# Fitting a minibinder to the helices of a carrot TOG domain

A protein surface made of helices poses an awkward chemical problem when greasy and charged side chains lie side by side. Burying the greasy ones is rewarding, but covering a charge without giving it a partner is costly, and a binder has to manage both with one shape. The target here was such a surface, on a TOG domain-containing protein from carrot (Daucus carota subsp. sativus), and the binder was a 64-residue miniprotein.

Target sequence: MVAMKAIEKIVANLGATNINGHLEELLVDGILYAFKEQTSSDIFNMTLNGFVVVLNSLEWRVRPYLPQICDTIKVCLDNKSCKVRQKAAYAISQIAGVLKQCEEEQLMANLGVVLHEKLAEECPEVLGSVMEALKAIKHHQ

Starting binder: SPNSTPEERAARLRRARPIIREMARAVDAGDGDRFQELLQQLQDVASDRNEEAQYMAAHLEELA

A model of the two together, with the target as the first chain:
Amino acid sequence: MVAMKAIEKIVANLGATNINGHLEELLVDGILYAFKEQTSSDIFNMTLNGFVVVLNSLEWRVRPYLPQICDTIKVCLDNKSCKVRQKAAYAISQIAGVLKQCEEEQLMANLGVVLHEKLAEECPEVLGSVMEALKAIKHHQ
Amino acid sequence: SPNSTPEERAARLRRARPIIREMARAVDAGDGDRFQELLQQLQDVASDRNEEAQYMAAHLEELA
Repeated sequence: MVAMKAIEKIVANLGATNINGHLEELLVDGILYAFKEQTSSDIFNMTLNGFVVVLNSLEWRVRPYLPQICDTIKVCLDNKSCKVRQKAAYAISQIAGVLKQCEEEQLMANLGVVLHEKLAEECPEVLGSVMEALKAIKHHQ
Repeated sequence: SPNSTPEERAARLRRARPIIREMARAVDAGDGDRFQELLQQLQDVASDRNEEAQYMAAHLEELA
């Protein structure tokens, strides 16, 4: 079941000002639930896109969810699919600014350590995305 | 709300899951009217004033 199309459209339809705290919890929890329920690489990619959409729309309001979002991204960096690993590294590059805005220095540092461990990545597209994510984290430090 | 417990979040998510699934179907079907109906239902689930009603509905389902 692909609920992520609905989440993107919900955010676009309402805008950030009309998403109250319980609705934002539901959106984040819905993305996290879809991740836990599914194992296909397409669902993982959609989950990562859902986080990027929510973070870009809600910015600082997502601070309480950032540990779970970062944990989910780190799991995806170890996925068997090269496409999923690439998307996970890409998601880090997209959220680095929000992590800085929320002053989440320890989360940024932890992601940096994990990304450095991924420099041995065999897939060239993944390695490229890992390098871009490291650049994004360094830029915001 | 600053008062959401883990149990309240789980209950809201349990109520929201079928609505979100139907919203995804409405998106795939291009059914904007259905999407808006479901969006209102989702916002009702998210409303603080509906938490007691949602709890009671779940209780009644358990008894059925």

Every structure and effect described here was predicted by a model, and none was tested in an experiment. At each step, a script made one or more changes to the best design so far, called the template, and the variant was compared with it. The starting binder was the first template, and the model could not place it reliably on the target.

## The binder's first and second helices

Step 1 made R9W/M23I, both in the binder's first helix, where neither Arg9 nor Met23 had contacts that could be trusted. The pair was judged likely to be detrimental to binding, relative to the template. The variant had no reliable placement either, so contacts could not explain the loss, and the blame could not be divided between the two changes.

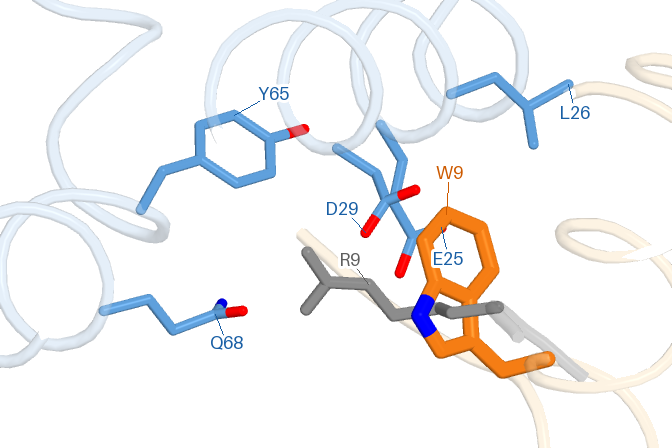
R9W near target Glu25, Leu26, Asp29, Tyr65 and Gln68, with the old side chain in gray, the new one in orange and the target's residues in blue. Each close-up shows one of several predicted models, with close polar atoms joined by dashes; a bond that most other predictions lack is treated as absent in the text.

Step 2 tried Q36L in the second helix, where Gln36 had no established partner. The result was no change in predicted binding. Leucine offered a greasier surface than glutamine, but the binder's position remained uncertain and the template was kept.

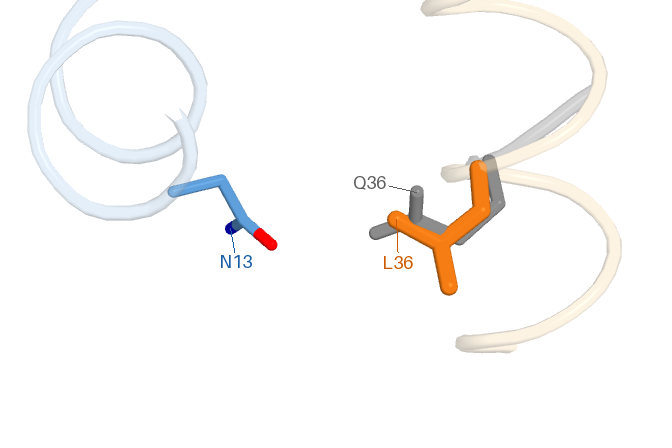
Q36L with target Asn13.

Step 3 returned to the first helix with L13V, replacing a leucine whose contacts were also unknown. Predicted binding held steady. Valine is shorter and less comfortable in a helix, but without a settled complex this said little about what the position needed. Leu13 stayed.

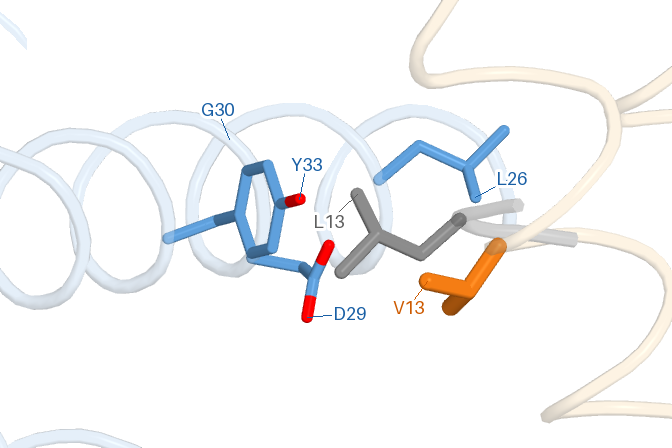
L13V with target Leu26, Asp29, Gly30 and Tyr33.

## Around the second helix and its adjoining loop

Step 4 made D48Q in the loop after the second helix, where Asp48 had no dependable contacts. When this change was modeled, the complex was stabilized, and the binder took up a well-defined position. Gln48 itself only grazed target His22, too little to explain the gain. Removing a negative charge may have eased the approach to the acidic stretch around target Glu25. D48Q was carried forward, giving a template whose contacts could be read.

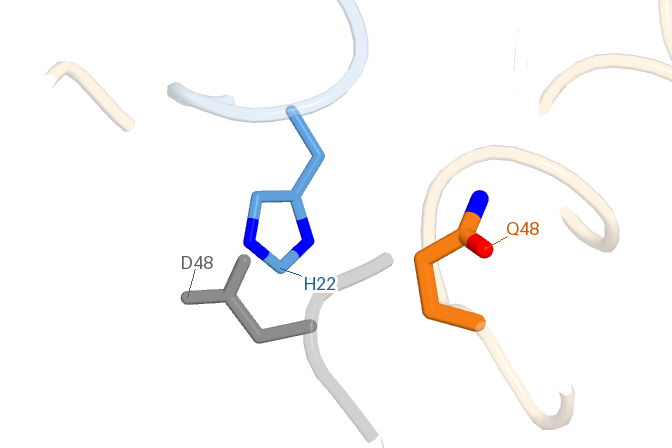
D48Q with target His22, the old binder superimposed on the new pose.

Step 5 tried Q43R in the second helix, where Gln43 brushed target Leu14 and Asn18. The change was predicted to be neutral for binding. Arg43 touched the same residues just as lightly, while a hydrogen bond from the backbone of binder Ala46 to target His22 disappeared. The new charge apparently had nothing useful to pair with, and Gln43 was retained.

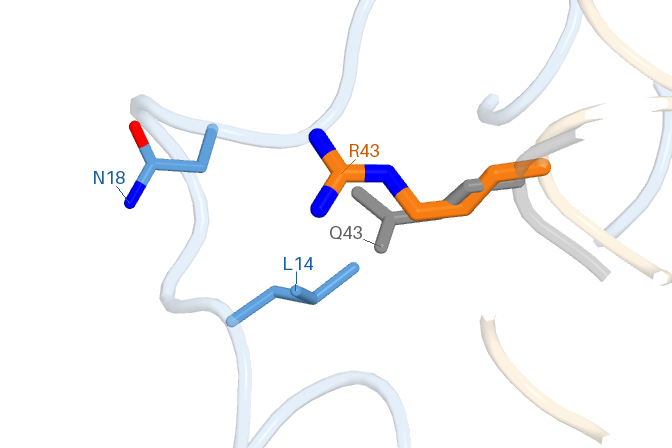
Q43R with target Leu14 and Asn18.

Step 6 combined R12H/Q43S/A46F. In the first helix, Arg12 lay against target His22 and Leu26 and formed a salt bridge with Glu25. In the second, Gln43 had its light contacts, and Ala46 nestled against target His22 and Leu23, its backbone hydrogen-bonded to His22. The outcome was a far worse predicted binder, with no reliable placement. Histidine lacks arginine's reach and dependable charge, and phenylalanine may have been too bulky for alanine's space, but this step could not separate the three effects.

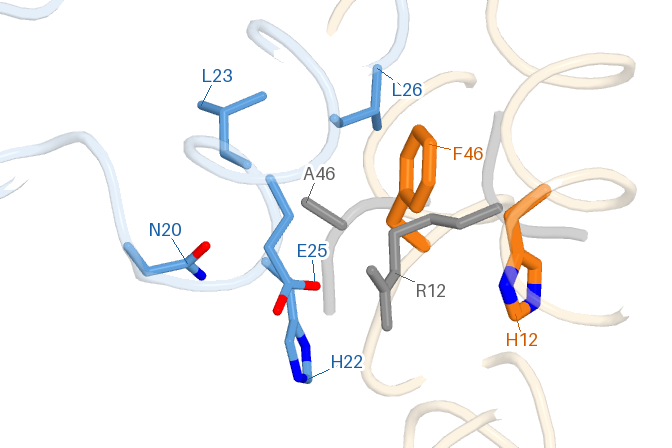
A46F and R12H with target Asn20, His22, Leu23, Glu25 and Leu26, the variant superimposed on the template's pose.

## Along the first helix and the N-terminus

Step 7 made D28F at the far end of the first helix, where Asp28 formed a salt bridge with target Lys5. Modeled binding stayed level with the template. Phe28 rested against the same lysine, whose side chain has a hydrocarbon stem as well as a charged tip. Nonpolar contact probably made up for the lost ion pair. With nothing gained, Asp28 remained.

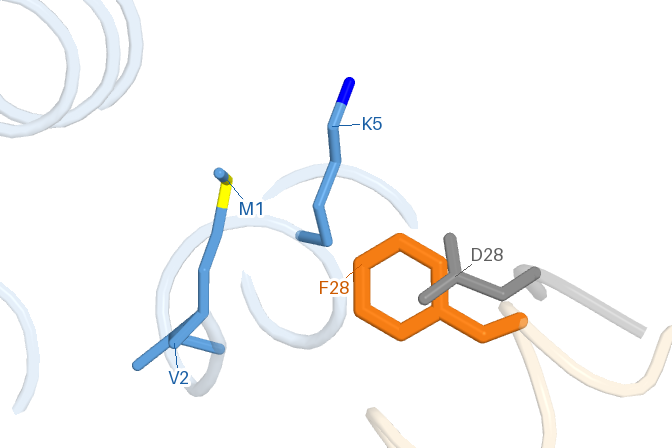
D28F with target Met1, Val2 and Lys5.

Step 8 tried R9P. Arg9, early in the first helix, lay against target Glu25 and Asp29 and made a salt bridge to the latter. When proline was modeled there, the complex was destabilized and lost its defined arrangement. Proline cannot pair with an acid, and it lacks the backbone NH that helices use for hydrogen bonding. Either could have mattered, though the missing positive charge was something it shared with the tryptophan of step 1.

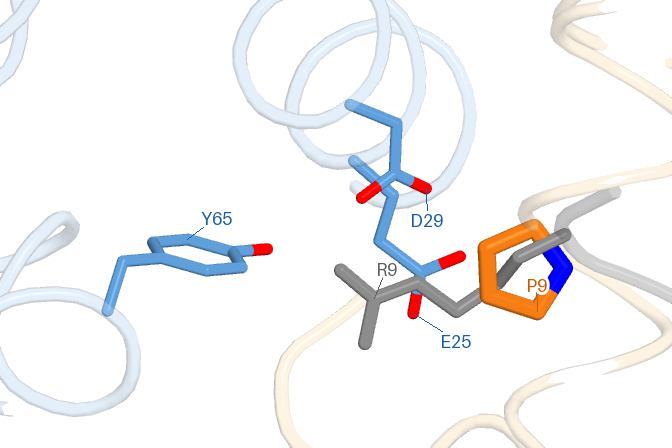
R9P with target Glu25, Asp29 and Tyr65, the variant superimposed on the template's pose.

Step 9 made A16H in the middle of the first helix, where the methyl group of Ala16 sat against target Leu26. The change was expected to harm binding, and the model could no longer settle on a position for the binder. Contact through so small a side chain suggested that the helix ran close to the target here, leaving little room for a ring.

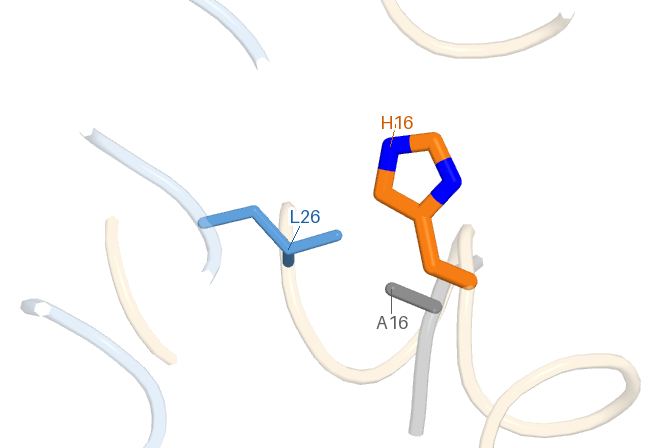
A16H with target Leu26.

Step 10 tried P2D in the binder's N-terminal loop, where Pro2 leaned on target Pro64. This gave a worse predicted binder, and its placement became uncertain. Aspartate may have given up a small nonpolar contact while bringing negative charge toward target Glu25, although there was no dependable structure to check this against.

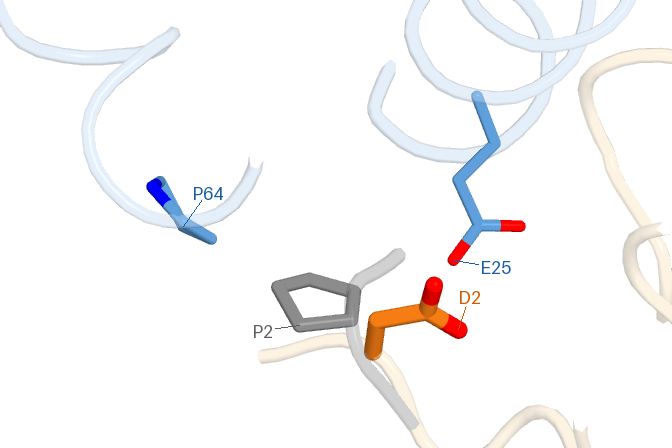
P2D with target Glu25 and Pro64, the variant superimposed on the template's pose.

Step 11 made R12S alone, shortening the arginine that lay across target His22 and Leu26 and paired with Glu25. Predicted binding deteriorated, and the complex was no longer well defined. This step isolated position 12. Arginine seemed to do two jobs there, covering a leucine with its stem and meeting an acid with its tip, and serine could do neither.

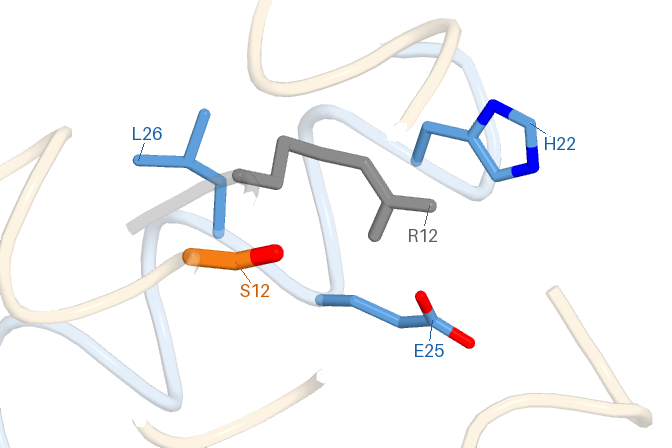
R12S with target His22, Glu25 and Leu26, the variant superimposed on the template's pose.

Step 12 combined R12L/A16I/Q43L, replacing the arginine paired with target Glu25, the alanine on Leu26, and the glutamine near Leu14 and Asn18. In the model, the complex was greatly destabilized, with no trustworthy contacts left. No single change could be blamed, but the result fitted the earlier ones: leucine could not make the salt bridge, and isoleucine, like histidine, may have crowded position 16. The template was still the design from step 4.

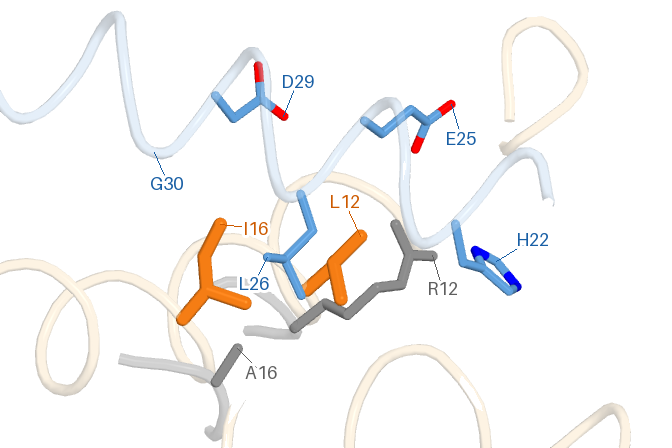
R12L and A16I with target His22, Glu25, Leu26, Asp29 and Gly30.

Step 13 tried L13S, at a leucine now seen to rest on target Asp29 and Tyr33. The change was likely neutral for predicted binding. Ser13 kept contact with Asp29 and hydrogen-bonded to it, and binder Arg9 gained a hydrogen bond to target Gln68. In exchange, binder Arg17 lost its hydrogen bond to Tyr33, Phe35 its contact with Asn13, and Ala46 its backbone bond to His22. The gains and losses appeared to cancel, and Leu13 was kept.

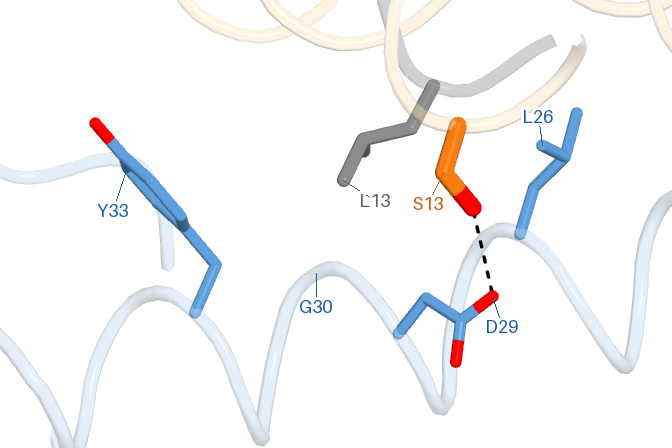
L13S with target Leu26, Asp29, Gly30 and Tyr33.

## Across the face of the helical pair

Step 14 made V27I/G32K. Val27, late in the first helix, touched target Lys9, while Gly32, at the start of the second, had no lasting contact with the target. The pair gave a far better predicted binder and joined the template.

Ile27 reached target Ile10 and Asn13 as well as Lys9, and the whole binder shifted. Binder Leu13 gained contact with Gly30, Arg17 with Val2, and Ile20 moved from Ala3 to Ile10. Binder Ser4 lost a hydrogen bond to Glu25, and Arg12 left His22. Isoleucine's extra carbon plausibly improved the fit around Ile10. Lys32 made no steady contact, but replacing a flexible glycine could have firmed up its helix, so the credit belonged to the pair.

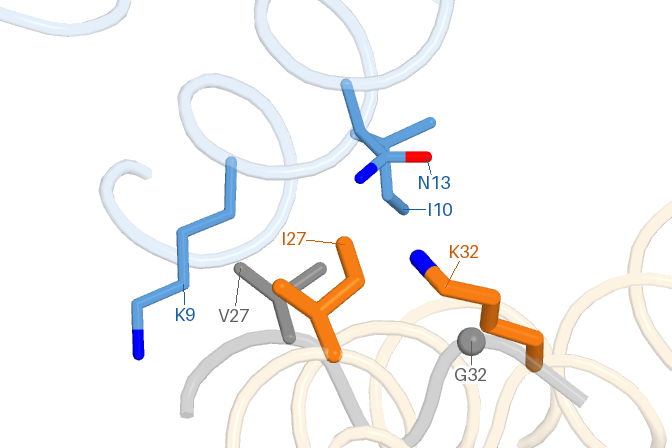
V27I and G32K with target Lys9, Ile10 and Asn13, the old binder superimposed on the new pose.

Step 15 combined R17L/A24G/S47A. In the first helix, Arg17 lay against target Val2 and Tyr33, and Ala24 against Ala6. At the end of the second, Ser47 touched target His22. Predicted binding improved over the template, and all three changes were carried forward.

Leu17 kept the contact with Tyr33, Ala47 kept the one with His22, and Gly24 only skimmed Met1, Ala6 and Lys9. Meanwhile, binder Ile20 gained contacts with target Ala6 and Ile7. Leucine may have suited the aromatic ring, and the loss of a methyl at position 24 may have let Ile20 settle closer, but none of the three was tested alone.

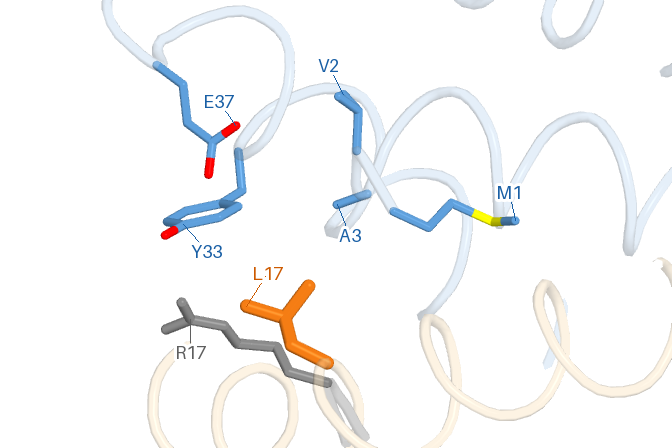
R17L with target Met1, Val2, Ala3, Tyr33 and Glu37.

Step 16 tried V45I in the second helix, where Val45 made glancing contact with target Leu26. When it was modeled, the stability of the complex was essentially unaffected. Ile45 was no more engaged than valine had been, and binder Arg12 lost its contact with Leu26 and a salt bridge to Asp29. The extra carbon seemed to find no space worth filling, and Val45 stayed.

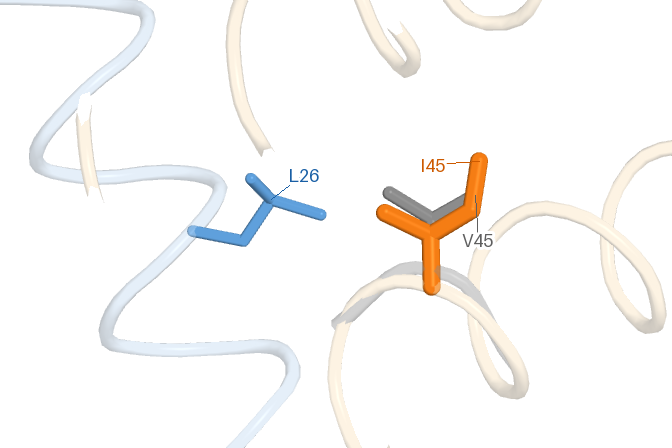
V45I with target Leu26.

## The interface as a whole

The best design was the one from step 15, carrying R17L/A24G/V27I/G32K/S47A/D48Q. It was predicted to bind far better than the starting binder, through an interface modeled with confidence.

Final binder: SPNSTPEERAARLRRALPIIREMGRAIDAGDKDRFQELLQQLQDVAAQRNEEAQYMAAHLEELA

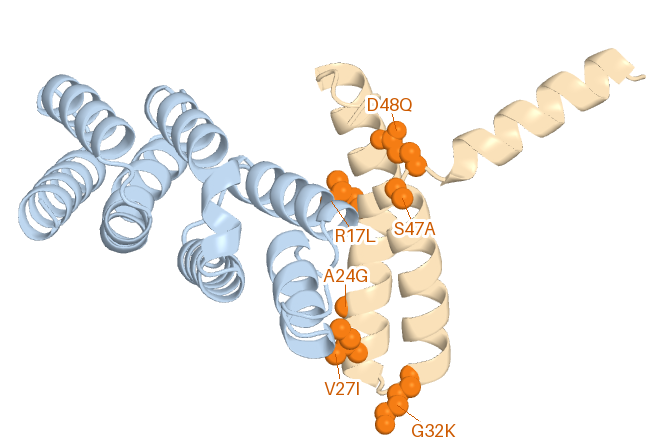
The final complex, with the target in pale blue, the binder in pale orange and the side chains that differ from the start as orange spheres.

The predictions favored a nonpolar center built from both helices. Binder Ile20, Met23 and Ile27 gathered around target Ile10, while Phe35 and Leu39 covered Leu14, and Leu42 and Ala46 met Leu23 and Leu26. Leu13 and Leu17 flanked target Tyr33. Several of these positions were never varied alone, so their support came mainly from the modeled structure.

Beside that center, the predictions favored long, positive side chains at binder positions 9 and 12, facing target Glu25 and Asp29. They also favored a small residue at position 16, proline over aspartate at position 2, and neutral glutamine over aspartate at position 48. Alanine at 46 and 47 fitted against target His22. Position 28, whose aspartate ended up paired with target Lys9, had been tolerant when tested, as had positions 13 and 45.

The changes to avoid, by these predictions, were removing either of the two arginines, enlarging Ala16 and, less certainly, putting bulk at position 46. The modeled target preferred closely fitted hydrophobic side chains over its leucines and isoleucines, with its neighboring acids still paired to positive charges.